Side-chain replacements in a minibinder against Tail protein

The target is Tail protein, possibly a single domain of it: MSKTSEPIALSAPIKRGDTEITEIVLRKPASGELRGLKLTDLLNGDVSATIRLVPRISQPSLTEQEVAAMDPADLYDCADEIAGFLSWKRVKALESQEA

The starting minibinder: STLEALRALLPEAEGDDKRAVSRLIFMHKFISEYIKENSPEESRRLLESFKADTERKLAASADDPLLVEAYSTALASIKRELQ

The predicted pose of the binder on its target:
Amino acid sequence: MSKTSEPIALSAPIKRGDTEITEIVLRKPASGELRGLKLTDLLNGDVSATIRLVPRISQPSLTEQEVAAMDPADLYDCADEIAGFLSWKRVKALESQEA
Amino acid sequence: STLEALRALLPEAEGDDKRAVSRLIFMHKFISEYIKENSPEESRRLLESFKADTERKLAASADDPLLVEAYSTALASIKRELQ
Repeated sequence: MSKTSEPIALSAPIKRGDTEITEIVLRKPASGELRGLKLTDLLNGDVSATIRLVPRISQPSLTEQEVAAMDPADLYDCADEIAGFLSWKRVKALESQEA
Repeated sequence: STLEALRALLPEAEGDDKRAVSRLIFMHKFISEYIKENSPEESRRLLESFKADTERKLAASADDPLLVEAYSTALASIKRELQ
């Protein structure tokens, strides 16, 4: 069972012709989805690495061009969720109320 | 520095507080990377968004002295970048 983020409400909806995407969900990336990307870049909030990863794990699936055009605050929300997935200790602490 | 101040709060933080401080550290790193690769105008928009978000979280955390210190520290840093 794959882990997913909380819904990310986009402050600037992504337009696709007659439709708009107003929120997305990110899935925890599999190892193959990290190919060509450095974990340290993602953990440090690297903008280019984030733009390349989000298309691989978003629902609905976004293109790299759409992600590159995102409002910066929305891109940050994506980067933050990705860092949370990759930093398992932080995610475990959030899912557990144990000391 | 801002990172040093935020990291100093981690040993004292537990549970949700530790999560909040960790996210502020990440936010600061993301800002640094964003500024490197984007125009001052684009960076200003991001910083204004983070300022508003941090102000909201600071107000929501008034009863938690550790979070007040963390969010106040982050907010001061954001304001310096906006100058």

Every structure and binding outcome described here comes from computational prediction, not from measurement.

1. The binder mutant Phe30Ile + Phe50Met is a poorer predicted binder than the starting sequence. In the starting binder, Phe30 on helix 2 rests against the target's Gly45, Val47, Leu75, Tyr76 and Ala79, while Phe50 on helix 3 meets target Tyr76. The mutant cannot be placed reliably on the target. Losing aromatic surface over this largely nonpolar patch is a plausible cause, though either replacement could be responsible.

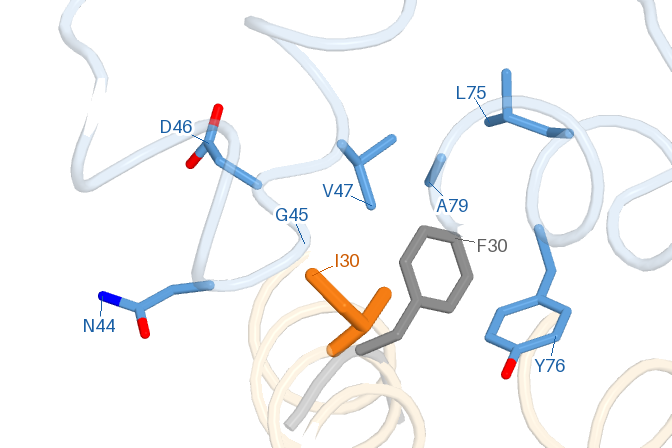
Phe30Ile, overlaid on the earlier design's pose near target Val47, Leu75 and Tyr76, with the old side chain gray, the new one orange and target residues blue. In every panel, a dashed line is a polar contact in that particular model; only those that persist from model to model count as bonds in the text.

2. Glu33Asn is predicted to strengthen binding greatly. The binder's Glu33, on helix 2, lies against target Gly45 and Asp46, bringing like charges together. Asparagine is neutral and forms hydrogen bonds to the backbone of target Asn44 and Gly45. Relief of the repulsion probably matters, along with the new bonds. This mutant becomes the parent sequence, the best so far and the basis for further replacements.

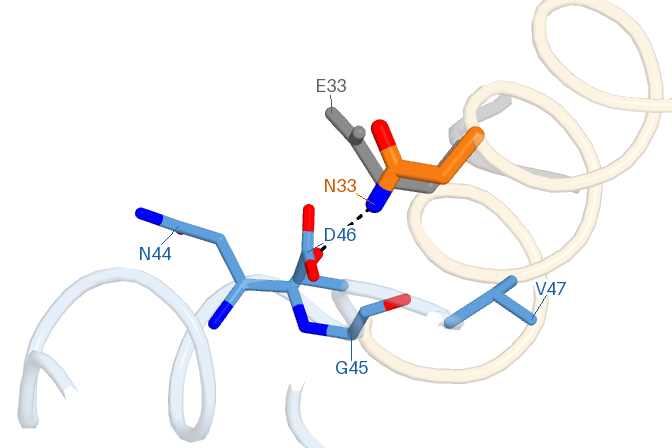
Glu33Asn beside target Asn44, Gly45, Asp46 and Val47.

3. With Lys29Ile + Phe30Met, the modelled interface deteriorates sharply. In the parent sequence, Lys29 on helix 2 touches target Asn44 and makes a hydrogen bond to it, which an isoleucine side chain cannot do. Methionine keeps position 30 hydrophobic but trades a rigid ring for a flexible chain. No dependable binding arrangement emerges, so both explanations remain inferences.

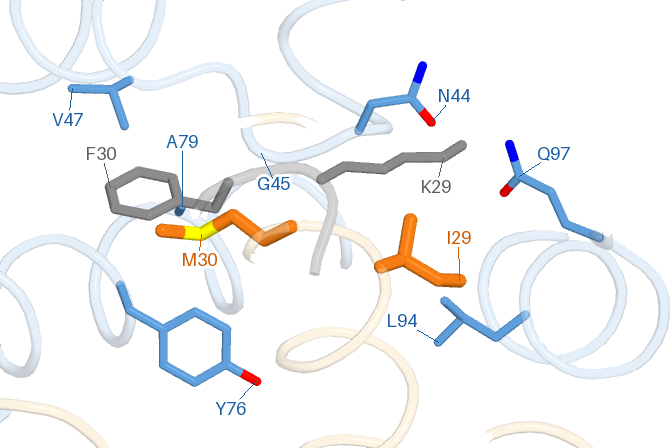
Lys29Ile + Phe30Met with target Asn44, Val47, Tyr76 and Ala79.

4. Phe26His + Lys29Leu is far inferior by the score. The binder's Phe26, a helical turn from Phe30, covers target Leu43, Gly45, Tyr76, Ala79, Asp80 and Ala83. Histidine offers this surface a smaller, more polar ring, and leucine cannot reproduce the lysine's hydrogen bond to target Asn44. The mutant's position on the target is uncertain, and the two effects cannot be separated.

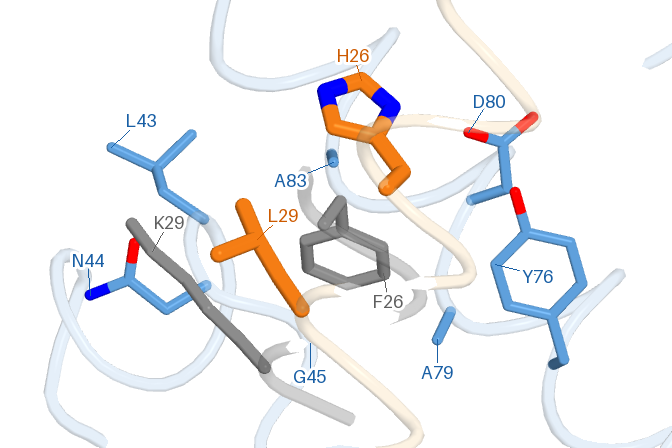
Phe26His + Lys29Leu near target Leu43, Asn44, Tyr76 and Ala83.

5. Arg23Leu + Phe30Trp is predicted to weaken binding severely. Arg23, on binder helix 2, forms a salt bridge with target Asp80, and leucine has no charge to sustain it. Tryptophan remains aromatic but may be too bulky for the space that binder Phe30 occupies. The prediction gives no trustworthy complex in which to check this.

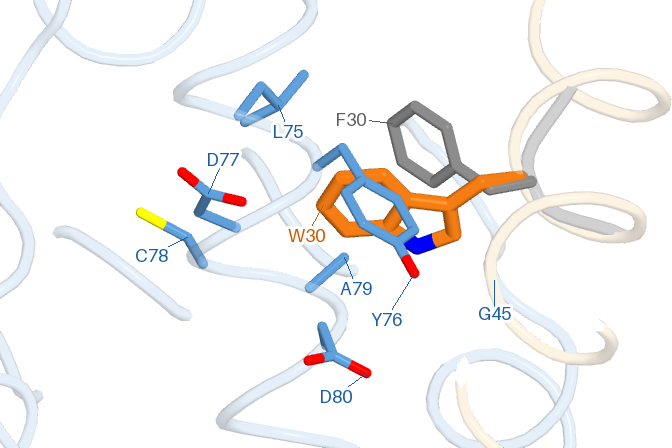
Phe30Trp, superimposed on the earlier design's pose, with target Gly45, Leu75, Tyr76 and Ala79.

6. Phe26Asn + Tyr34His gives a much poorer predicted binder. Both replacements shrink aromatic side chains on binder helix 2: Phe26 spans the patch around target Leu43 and Ala79, and Tyr34 leans on target Val47 and Pro72. Smaller polar groups probably cover these nonpolar surfaces badly, although the mutant does not dock convincingly enough to show its contacts.

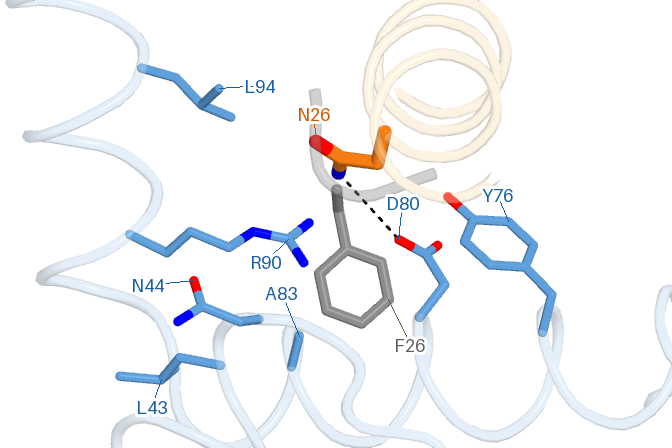
Phe26Asn with target Leu43, Tyr76, Asp80 and Ala83.

7. The modelled interface deteriorates with Asn33Ser + Leu46Val. Binder Ser33 bonds to the backbone of target Val47, where the asparagine reached Asn44 and Gly45. On binder helix 3, Val46 still touches target Pro72, as the leucine did. The whole binder shifts, perhaps because the shorter side chains need a different geometry to reach the target. The parent sequence still carries only Glu33Asn.

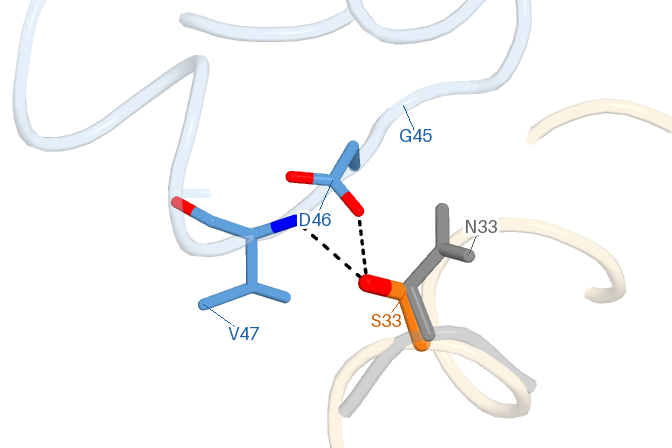
Asn33Ser near target Gly45, Asp46 and Val47, with the old binder overlaid on the new pose.

8. Lys18Ala + Glu42Ala is far superior by the score. Neither the binder's Lys18 on helix 2 nor its Glu42 on helix 3 has a consistent target contact, and the alanines only graze target Lys92 and Pro72, respectively. Elsewhere, binder helix 1 gains contacts, Arg7 with target Glu98 and Leu10 with target Lys92 and Glu95, while binder Phe26 loses touch with target Asp80. Removing long charged side chains, including a lysine near target Lys92, may allow a closer approach, but neither replacement can be credited alone. Both join the parent sequence.

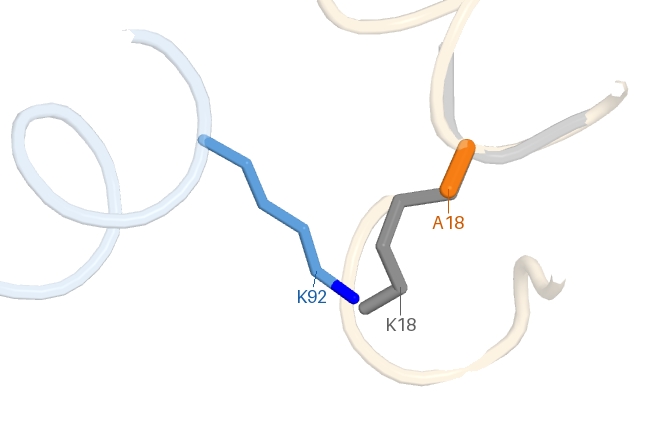
Lys18Ala beside target Lys92, with the old binder superimposed on the new pose.

9. Phe30Thr is predicted to weaken binding greatly. The threonine still reaches target Gly45 and Tyr76 but gives up the ring's contacts with Val47, Leu75 and Ala79. Gains elsewhere, such as binder Tyr34 against target Leu75, do not compensate. Because this is a single replacement, it shows that position 30 itself matters, probably because the patch needs a large hydrophobic face.

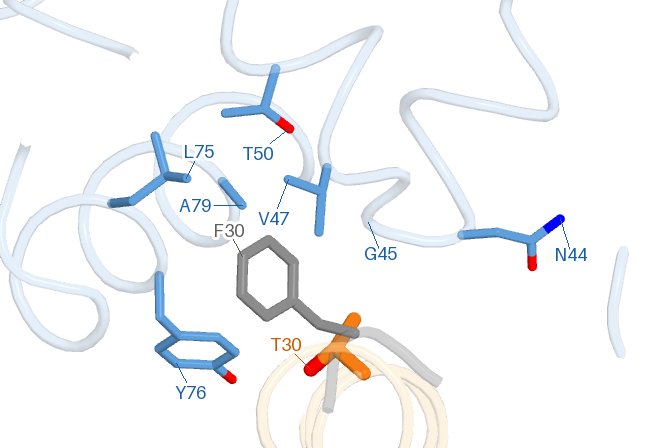
Phe30Thr among target Gly45, Val47, Leu75, Tyr76 and Ala79.

10. With Phe50Arg + Ala76Gly, the modelled interface improves. Binder Arg50 lies against target Tyr76, just as the phenylalanine did. The binder's own position 76, on helix 4, makes no lasting target contact before or after. Arginine can sit favorably against an aromatic ring, and its charge may suit nearby target Asp77, but the unchanged contacts do not explain the gain. Both replacements are carried forward.

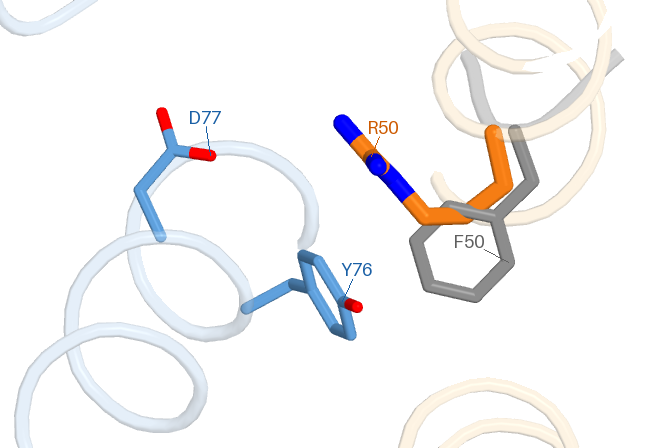
Phe50Arg next to target Tyr76 and Asp77.

11. Phe26Asn + Arg45Tyr is a far poorer predicted binder than the updated parent sequence. There, binder Phe26 reaches target Trp88 as well as the patch around Leu43 and Ala79, and binder Arg45 on helix 3 forms a salt bridge with target Asp71. The mutant removes both that ring and that charge, and no reliable complex is predicted. Either loss could contribute.

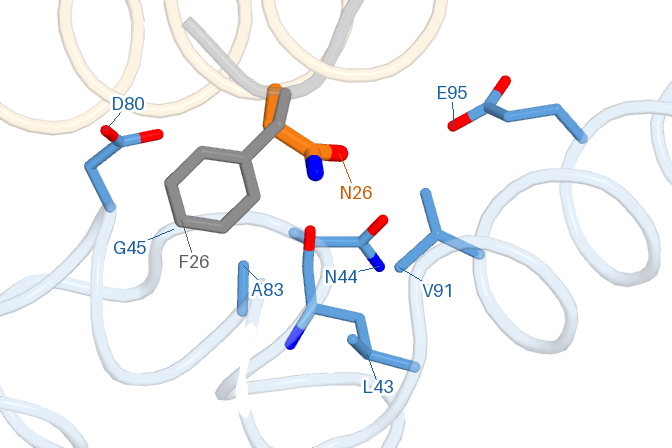
Phe26Asn near target Leu43, Gly45, Asp80 and Ala83.

12. Asn33Arg leaves predicted binding essentially unchanged. The arginine keeps a hydrogen bond to the backbone of target Asn44 and rests against that residue, but drops the bond to target Gly45. Position 33 thus seems to accept quite different hydrogen-bond donors that bring no negative charge toward target Asp46. The parent sequence keeps Asn33.

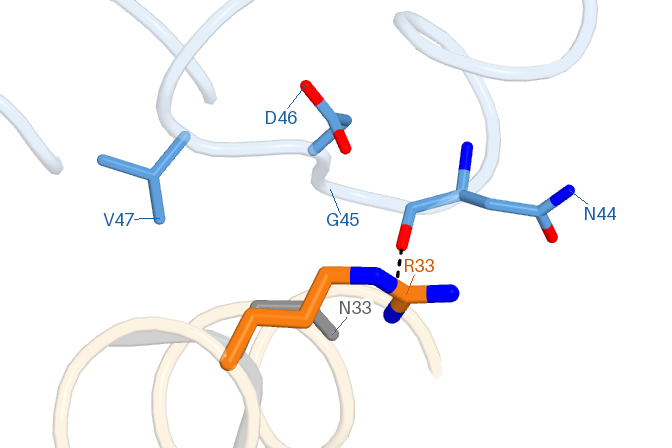
Asn33Arg alongside target Asn44, Gly45, Asp46 and Val47.

13. Ser49His is inferior by the score. On binder helix 3, the serine only brushes target Ala73, whereas histidine contacts target Ala73, Tyr76 and Asp77 and forms a hydrogen bond with Asp77. However, alongside some gains on helix 2, binder Phe26 loses target Tyr76 and Trp88, and binder Arg23 also loses Trp88. Added local contacts may therefore come at the expense of more valuable packing elsewhere.

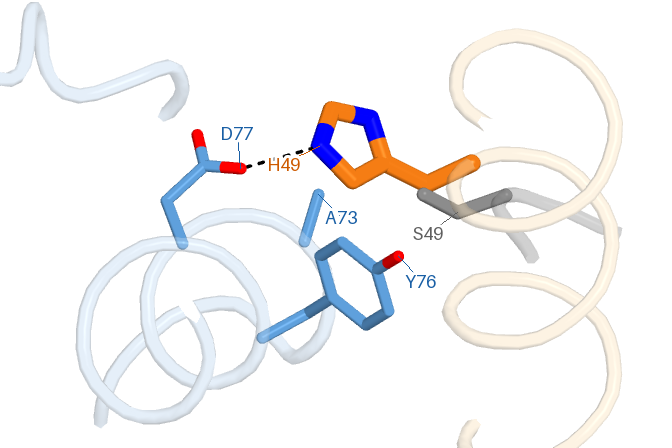
Ser49His with target Ala73, Tyr76 and Asp77.

14. Arg23Leu + Ile25Arg is predicted to weaken binding. Binder Arg23 pairs with target Asp80 and lies against Trp88, while leucine makes only glancing contact with target Tyr76 and Asp80. Also on helix 2, binder Arg25 retains the isoleucine's contact with target Glu95 and adds salt bridges to Glu95 and Glu98. One reading is that these new charge pairs cannot repay the loss of Arg23, though neither replacement is tested alone.

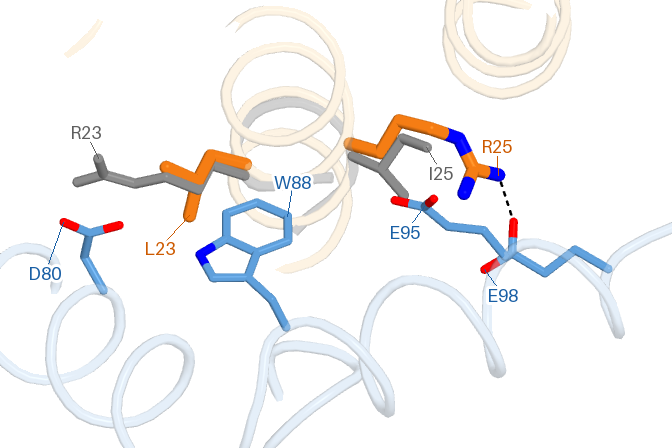
Arg23Leu + Ile25Arg with target Asp80, Trp88, Glu95 and Glu98.

15. For Leu10Trp + Phe30Ser, the modelled interface deteriorates. On binder helix 1, tryptophan meets the same target residues as the leucine, Lys92 and Glu95. Binder Ser30 keeps only target Tyr76 from the patch the ring covered, and binder Asn33 loses its hydrogen bond to target Gly45. Position 30 is the likelier cause, given the result for Phe30Thr.

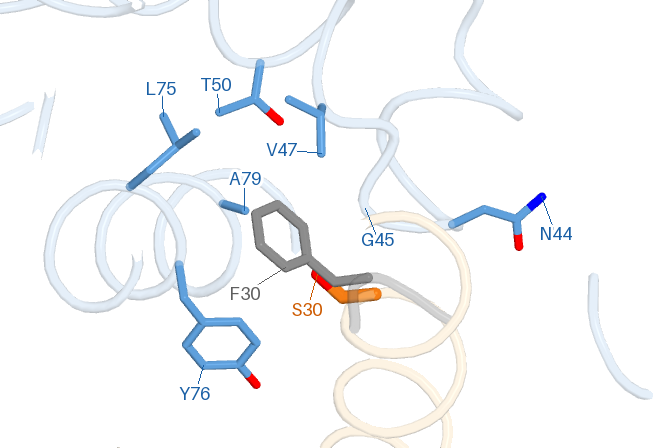
Phe30Ser near target Gly45, Val47, Leu75, Tyr76 and Ala79.

16. Phe30Tyr is about level with the parent sequence by the score. Tyrosine preserves the contacts with target Gly45, Val47, Tyr76 and Ala79, though not Leu75. Nearby, binder Leu46 gains contact with target Tyr76 as binder Phe26 loses it. A six-membered aromatic ring appears to be what fits here, with the hydroxyl tolerated but offering no clear benefit. Phe30 is retained.

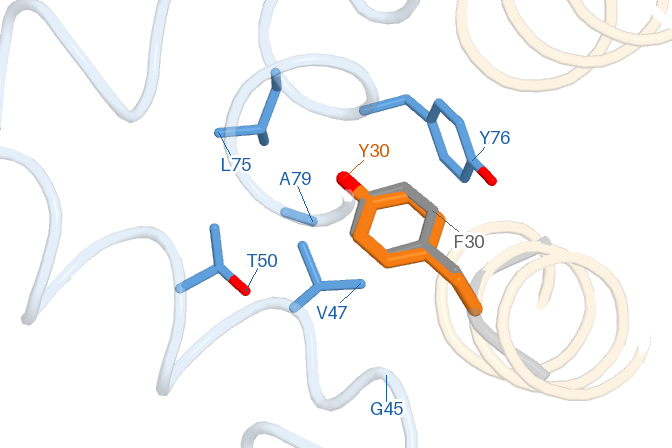
Phe30Tyr among target Gly45, Val47, Leu75, Tyr76 and Ala79.

The best design of the series carries Lys18Ala + Glu33Asn + Glu42Ala + Phe50Arg + Ala76Gly. It is a far better predicted binder than the start, and its interface is modelled with confidence.

Its sequence is: STLEALRALLPEAEGDDARAVSRLIFMHKFISNYIKENSPEASRRLLESRKADTERKLAASADDPLLVEAYSTALGSIKRELQ

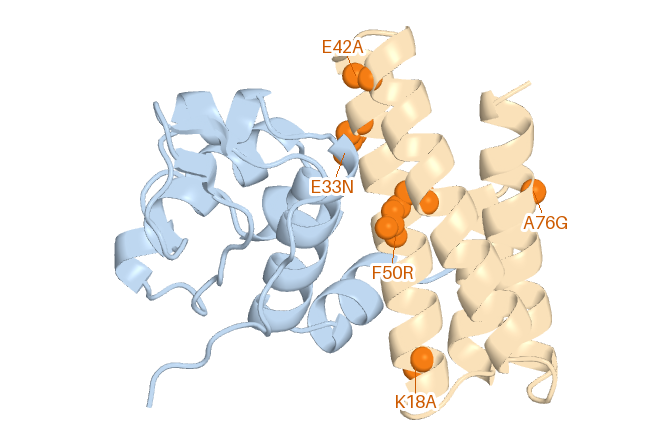
The whole final complex, with the target pale blue, the binder pale orange and the side chains that differ from the start shown as orange spheres.

Against this target, the predictions favor an interface built on binder helix 2, with Phe26 and Phe30 covering the surface formed by target Leu43, Gly45, Val47, Leu75, Tyr76, Ala79 and Ala83. Position 30 does best with phenylalanine or tyrosine. The case for Phe26 is consistent but rests on paired replacements. Around this core, binder Met27, Tyr34, Leu46 and Arg50 add packing against target Val47, Pro72 and Tyr76.

At the edges, the predictions favor side chains that complement an acidic surface. Binder Arg23 pairs with target Asp80, binder Arg45 with target Asp71, and binder Arg7 and Lys29 with target Glu95. Binder position 33 suits a donor that reaches the backbone of target Asn44, such as asparagine or arginine. Alanines at binder positions 18 and 42 are favored as a pair, and accompany new contacts from helix 1.

The predictions argue against a negative charge beside target Asp46, small or polar substitutes for the binder's two central rings, and histidine at binder position 49. Mutants that give up Arg23, Lys29 or Arg45 also fare worse, although always in combination with another replacement. Extra contacts are a poor trade in these models when they disturb the aromatic core.